# Tuning a minibinder against ATP synthase epsilon chain

The target is the epsilon chain of ATP synthase from Actinomyces. Its binding site spans strands bearing both hydrophobic and acidic side chains, their neighboring loops, and a helix.

Target sequence: MAGALSVEVVSRDGGRAWTGQAAQVTVPLADGQLGVLPGRQPVLALVGRGAVRIVSDDGVVKVPVAGGFCSVDHDVITVAADAAGDGAGQARVSDELAEAVNASDAED

Starting binder, 63 residues forming two helices: PSEEEKEEIIQRLRAMYFKKLISKVVEYLRKYGMGTEGFEELEKDLREIREEFLKLDEEVENQ

Folding the sequences together gives this model.
Amino acid sequence: MAGALSVEVVSRDGGRAWTGQAAQVTVPLADGQLGVLPGRQPVLALVGRGAVRIVSDDGVVKVPVAGGFCSVDHDVITVAADAAGDGAGQARVSDELAEAVNASDAED
Amino acid sequence: PSEEEKEEIIQRLRAMYFKKLISKVVEYLRKYGMGTEGFEELEKDLREIREEFLKLDEEVENQ
């Protein structure tokens, strides 16, 4: 069946965002997009500002998001965004993940 | 508990869940950056947090 991905979009304030099954998900990154189909190898990516595009049997849903991370693991997709849903386009994003990445680079 | 109380509890649980997820990812990124070393351990930690959250969510739904 086309809904082989388990998708969860959660936000920092705990608001209702999205959960369900999907055939395809596209996640906005700071400099591009991450496309996910069933069978994708595990990945961790930092979420930019845009909309998570979710293709399911019910059609296409777009969930606005800003910031956070996306984790893909054995067809489970977790999007933990600093903001999700209405107002995400104007929401302030935390730089804590970017700072963590910079800290590991600074060791060099 | 009323429908409003359940929604408030669930929202607080989701916010705690978010904080736990972010904390694990921050720890990972500080050690490994955007590389894949240690990613299996991160995946395991995230799955455990998700499973804990789903149990709590189910308990609230069953009230």

All structures and outcomes here are computed predictions, with nothing measured in a laboratory. Each trial mutates the working design, meaning the best binder so far.

## Trial 1

Would Phe53→Leu be predicted to mature affinity?

Result: No, predicted affinity erodes sharply. Phe53, on the binder's second helix, only grazes target Glu8, yet the variant cannot be docked reliably. So slight a contact does not explain the loss.

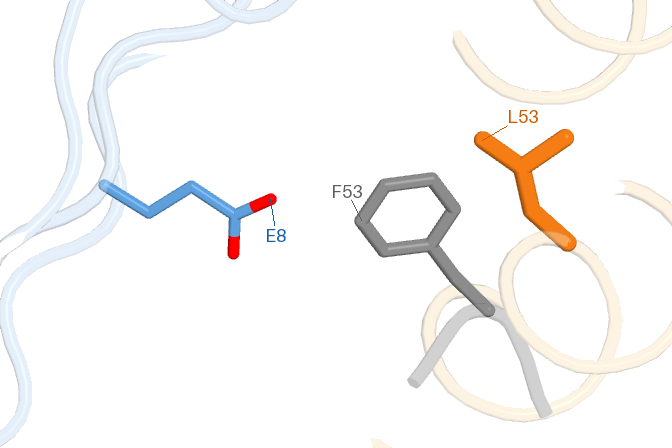
Phe53→Leu, with the old side chain gray, the new one orange and target Glu8 blue. The close-ups each come from a single predicted structure, whose polar contacts are dashed; the description keeps to bonds found in a majority of the models.

## Trial 2

Is the Glu43→Met variant predicted to bind less well than the working design?

Result: No, it is predicted to bind better, and Met43 is kept. Both side chains rest against target Asp73 from the second helix. Methionine probably helps by preserving that contact without the repulsion between two acids.

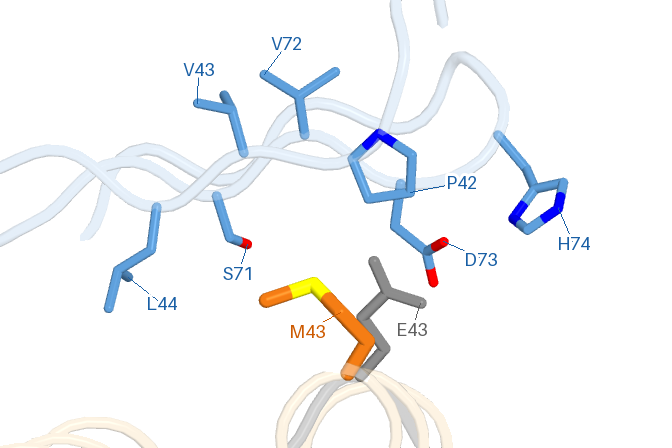
Glu43→Met with target Pro42, Val43, Ser71 and Asp73.

## Trial 3

Does Arg47→Lys bring about stronger predicted binding?

Result: No, modelled binding weakens. Arg47, on the second helix, forms a salt bridge with target Asp73, whereas lysine makes no lasting contact, perhaps because its reach is shorter.

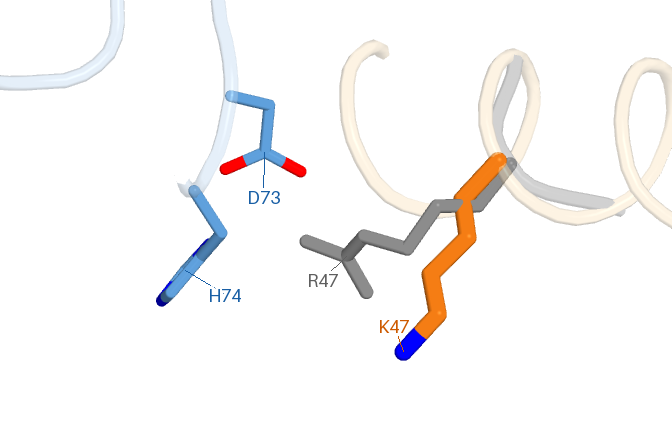
Arg47→Lys with target Asp73 and His74.

## Trial 4

Would Val25→Trp be expected to improve affinity?

Result: No, computed affinity falls steeply. Val25, on the binder's first helix, nestles against target Leu44, Phe69 and Leu97. Tryptophan instead meets target Phe69, Cys70 and Ala80, while binder Leu21 loses its contact with Phe69, which suggests crowding.

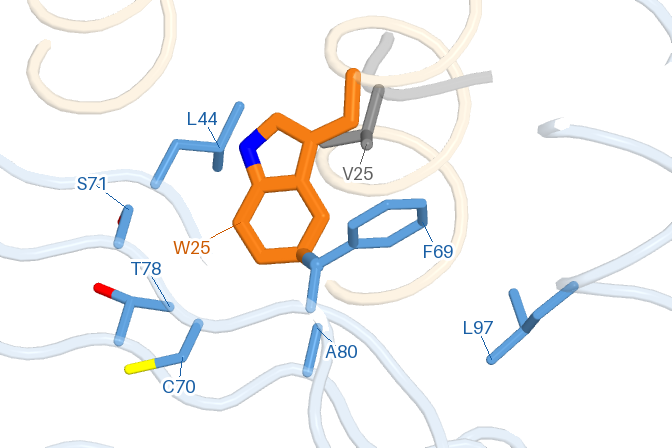
Val25→Trp with target Leu44, Phe69, Cys70, Ala80 and Leu97.

## Trial 5

Is the Leu21→Ile variant modelled to bind less well?

Result: Yes, predicted binding is weaker. Either side chain touches target Phe69 from the first helix, so the contacts leave the difference unexplained.

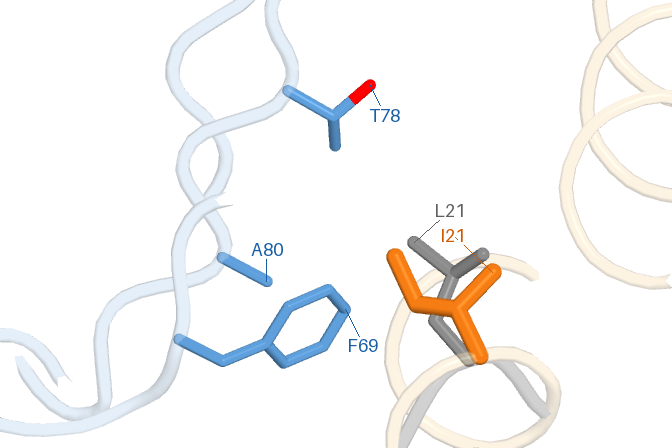
Leu21→Ile with target Phe69, Thr78 and Ala80.

## Trial 6

Does Leu46→Ala in the binder strengthen predicted binding?

Result: No, computed binding weakens greatly. This second-helix leucine only brushes target Phe69 and Ser71, but with alanine, binder Tyr17 loses its hydrogen bond to target Glu8, and binder Arg14 its bond to the target Gly14 backbone. Leucine may brace the helices in position.

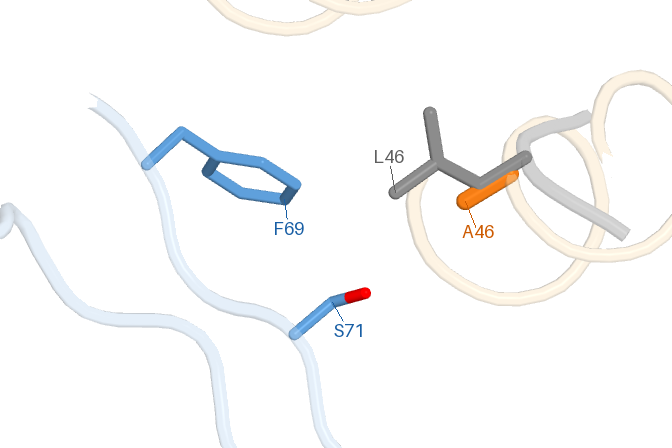
Leu46→Ala with target Phe69 and Ser71.

## Trial 7

Would Phe39→Ile count as affinity-maturing in the predictions?

Result: Yes, predicted affinity improves, and Ile39 is kept. This second-helix position still touches target Pro42 and Val43 but gives up target Leu44, which binder Leu42 now meets. Binder Met43 also reaches target Val43 and Ser71. The smaller side chain may let the helix settle closer.

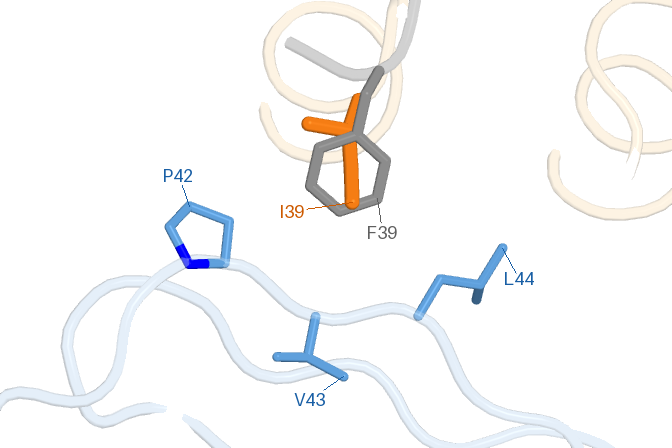
Phe39→Ile with target Pro42, Val43 and Leu44.

## Trial 8

Is the Lys19→Glu variant expected to bind less well?

Result: No, it is predicted to bind about as well, and the working design stays unchanged. Lys19, on the first helix, has no stable target partner. Glutamate gains a salt bridge with target Arg12, but the cost of shedding water may offset it.

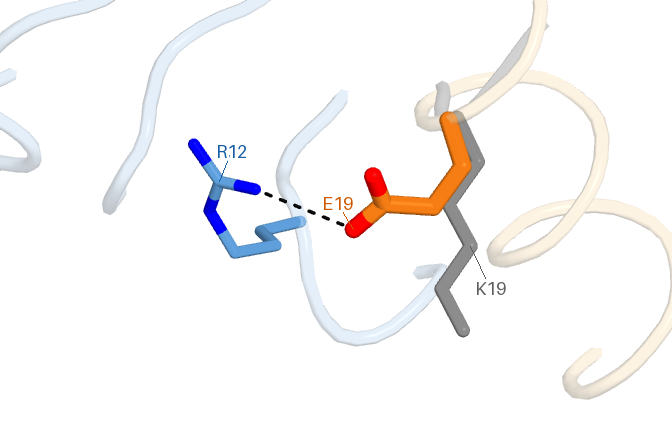
Lys19→Glu with target Arg12.

## Trial 9

Does Arg50→Glu produce stronger modelled binding?

Result: No, predicted binding is far weaker. Arg50, on the second helix, forms a salt bridge with target Glu8 and leans on target Val76. The variant has no dependable placement, plausibly because one acid would now face another.

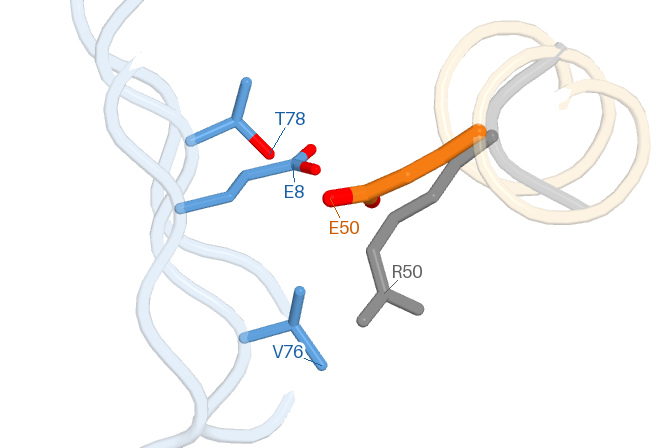
Arg50→Glu overlaid on the earlier pose, with target Glu8, Val76 and Thr78.

## Trial 10

Would Phe18→Tyr, Val25→Tyr and Arg30→Tyr together raise predicted affinity?

Result: No, computed affinity erodes badly. All three first-helix positions gain contacts: Tyr18 hydrogen-bonds to target Asp82, Tyr25 reaches target Leu97, and Tyr30 adds target Ala103. However, binder Ile22 and Leu29 both lose Leu97. Crowding at position 25 would echo trial 4, though no mutation is isolated here.

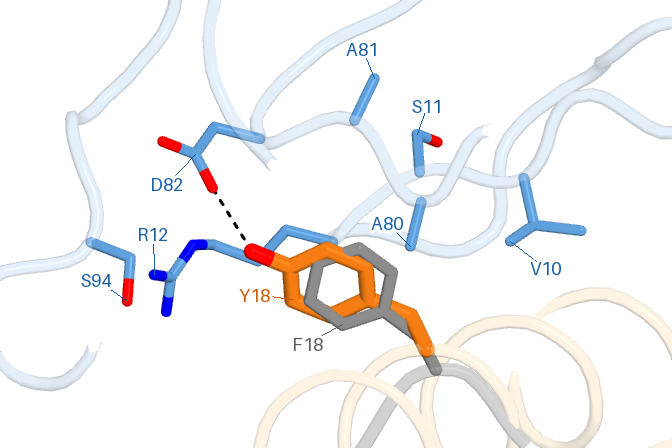
Phe18→Tyr with target Ser11, Arg12, Ala80, Ala81 and Asp82.

## Trial 11

Is the Arg50→Lys variant predicted to bind less well?

Result: Yes, modelled binding declines. Lysine preserves the salt bridge with target Glu8 but loses target Val76. Alongside trial 9, this suggests that both positive charge and arginine's broader shape matter.

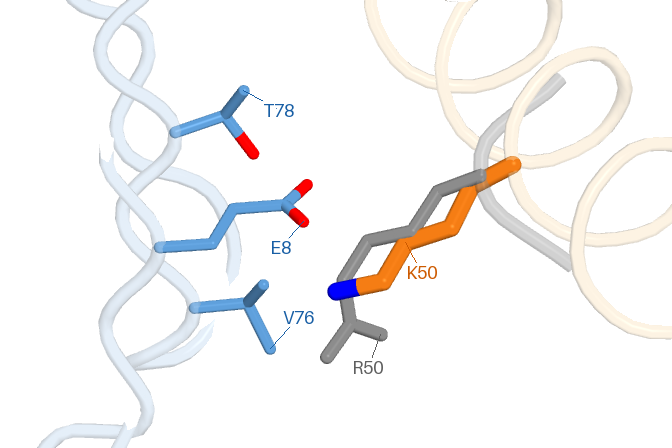
Arg50→Lys with target Glu8, Val76 and Thr78.

## Trial 12

Do Tyr28→Arg, Gly33→Ala and Arg47→Met bring stronger predicted binding?

Result: No, computed binding weakens severely. In the working design, first-helix Tyr28 covers target Leu44, loop residue Gly33 skims target Ser104, and Arg47 pairs with target Asp73. The variant finds no convincing pose. Losing a salt bridge and placing charge beside leucine could both contribute.

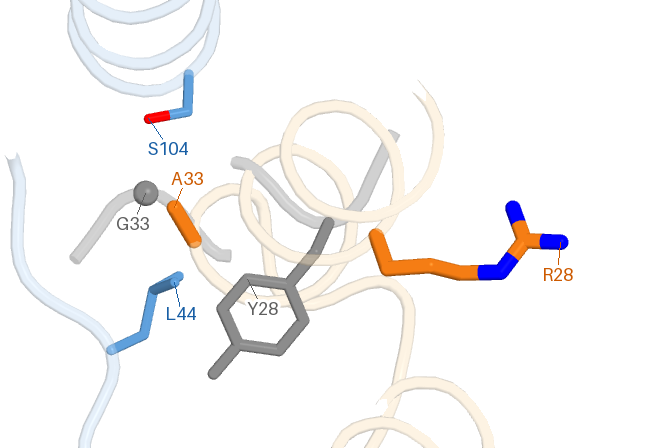
Tyr28→Arg and Gly33→Ala overlaid on the earlier pose, with target Leu44 and Ser104.

## Trial 13

Would Leu42→Glu be predicted to mature affinity?

Result: No, predicted affinity plunges. Leu42, on the second helix, lies against target Leu44, and with glutamate the binder's placement becomes uncertain. Burying a charge on this hydrophobic surface is probably costly.

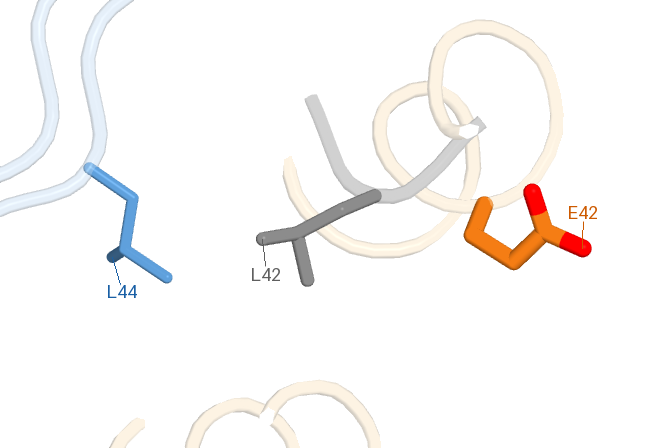
Leu42→Glu overlaid on the earlier pose, with target Leu44.

## Trial 14

Is a variant with Phe18→Gln, Ile22→Phe and Val25→Asn expected to bind less well?

Result: Yes, it is predicted to bind far less well. Before mutation, Phe18 sits among target Ser11, Arg12, Ala80 and Ala81, while Ile22 and Val25 share target Phe69. Afterward, no reliable complex emerges. The two polar replacements may undo the first helix's hydrophobic face, but individual effects cannot be separated.

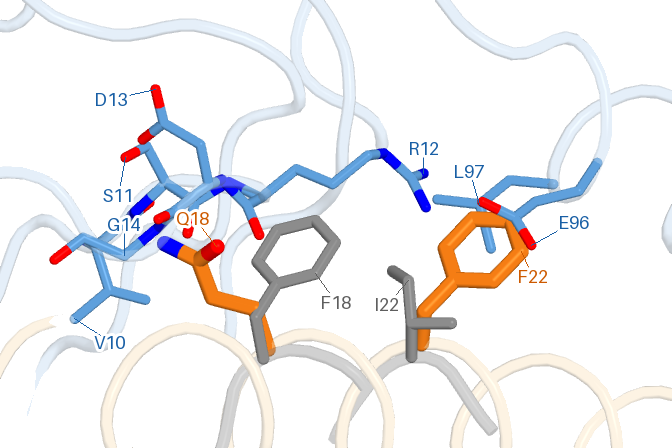
Phe18→Gln and Ile22→Phe overlaid on the earlier pose, with target Ser11, Arg12, Glu96 and Leu97.

## Trial 15

Does Tyr17→Phe strengthen computed binding?

Result: No, predicted binding drops sharply. Tyr17, on the first helix, hydrogen-bonds to target Glu8 and touches target Val10. Phenylalanine holds neither contact, suggesting that the hydroxyl anchors the ring.

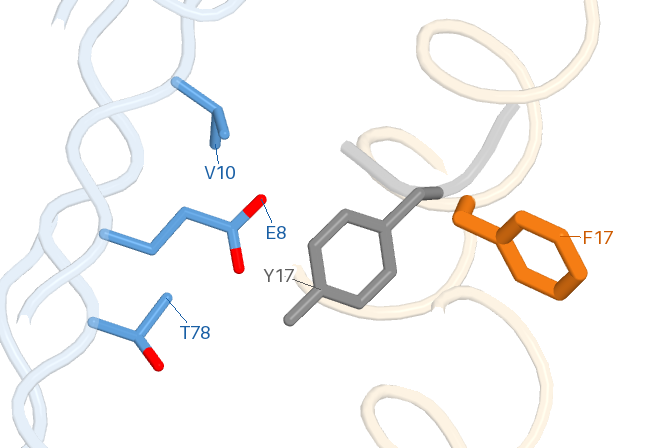
Tyr17→Phe with target Glu8, Val10 and Thr78.

## Trial 16

Would Lys19→Glu, Ile22→Tyr and Asp57→Lys together improve predicted affinity?

Result: Yes, modelled affinity rises, and all three are kept. Glu19 gains a salt bridge with target Arg12, and Tyr22 retains isoleucine's contacts with target Phe69, Glu96 and Leu97. Second-helix position 57 has no persistent target contact either way. Since Glu19 alone changes little, the larger ring may contribute, but the credit belongs to the combination.

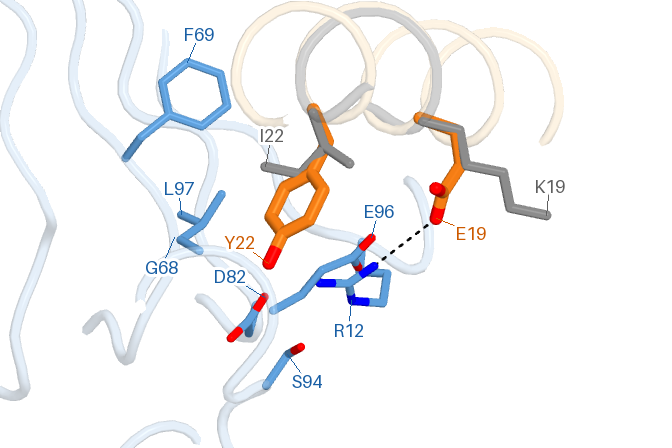
Ile22→Tyr and Lys19→Glu with target Arg12, Phe69, Glu96 and Leu97.

## Trial 17

Is a binder with Tyr28→Asn, Met34→His and Leu46→Phe predicted to bind less well?

Result: Yes, computed binding is weaker. Asn28 retains little of tyrosine's contact with target Leu44. In the binder's loop, His34 keeps target Val101 but loses target Leu46. Binder Phe46 gains packing against target Phe69 and Ser71, which may be too little to compensate.

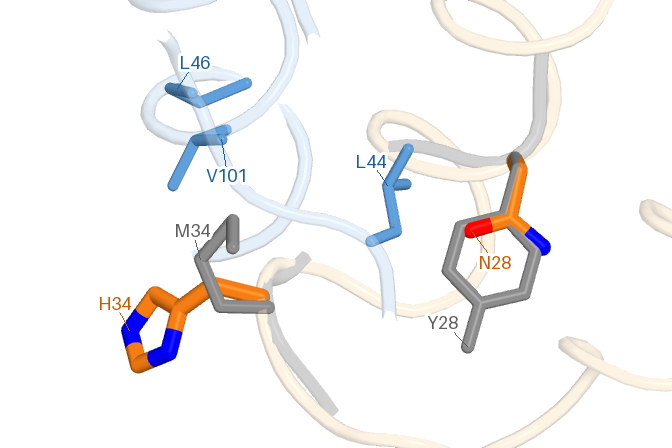
Met34→His and Tyr28→Asn with target Leu44, Leu46 and Val101.

## Trial 18

Does Tyr22→Phe bring about stronger predicted binding?

Result: No, modelled binding roughly matches the working design, so Tyr22 stays. Both rings meet target Phe69, Glu96 and Leu97, so this hydroxyl appears dispensable.

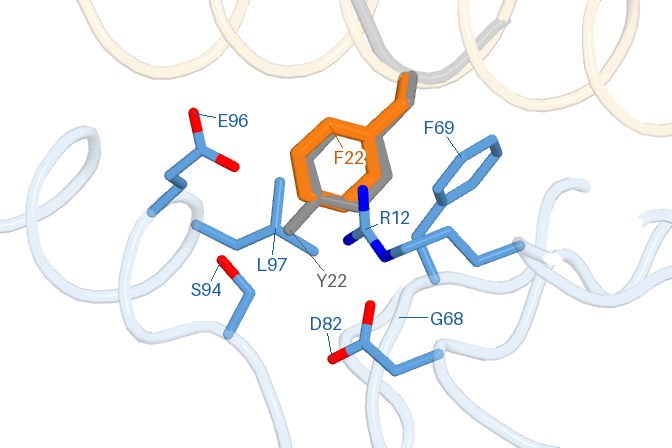
Tyr22→Phe with target Phe69, Glu96 and Leu97.

## The overall best design

The best design carries Lys19→Glu, Ile22→Tyr, Phe39→Ile, Glu43→Met and Asp57→Lys. It is predicted to bind far better than the start, with a confidently modelled interface.

Final sequence: PSEEEKEEIIQRLRAMYFEKLYSKVVEYLRKYGMGTEGIEELMKDLREIREEFLKLKEEVENQ

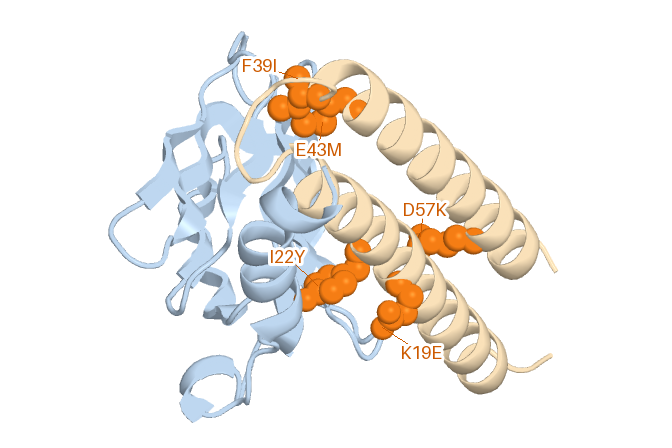
The final complex, with the target pale blue, the binder pale orange and side chains that differ from the start as orange spheres.

## What this target wants

The predictions favor a closely fitted hydrophobic center over target Leu44, Phe69 and Leu97. The binder supplies Leu21, a compact Val25 and Leu42, with either tyrosine or phenylalanine at 22. Beside these, isoleucine is preferred to phenylalanine at 39, and methionine to glutamate at 43. Binder Phe18, Tyr28 and Met34 extend the packing, although they are tested only in combinations.

At the target's acidic residues, the predictions favor specific partners: binder Tyr17 and Arg50 for target Glu8, and binder Arg47 for target Asp73.

They disfavor acids at binder positions 42, 43 and 50, a bulky ring at 25, lysine at 47 or 50, and removal of the Tyr17 hydroxyl. They also argue against shrinking binder Leu46 or Phe53, however lightly these touch the target.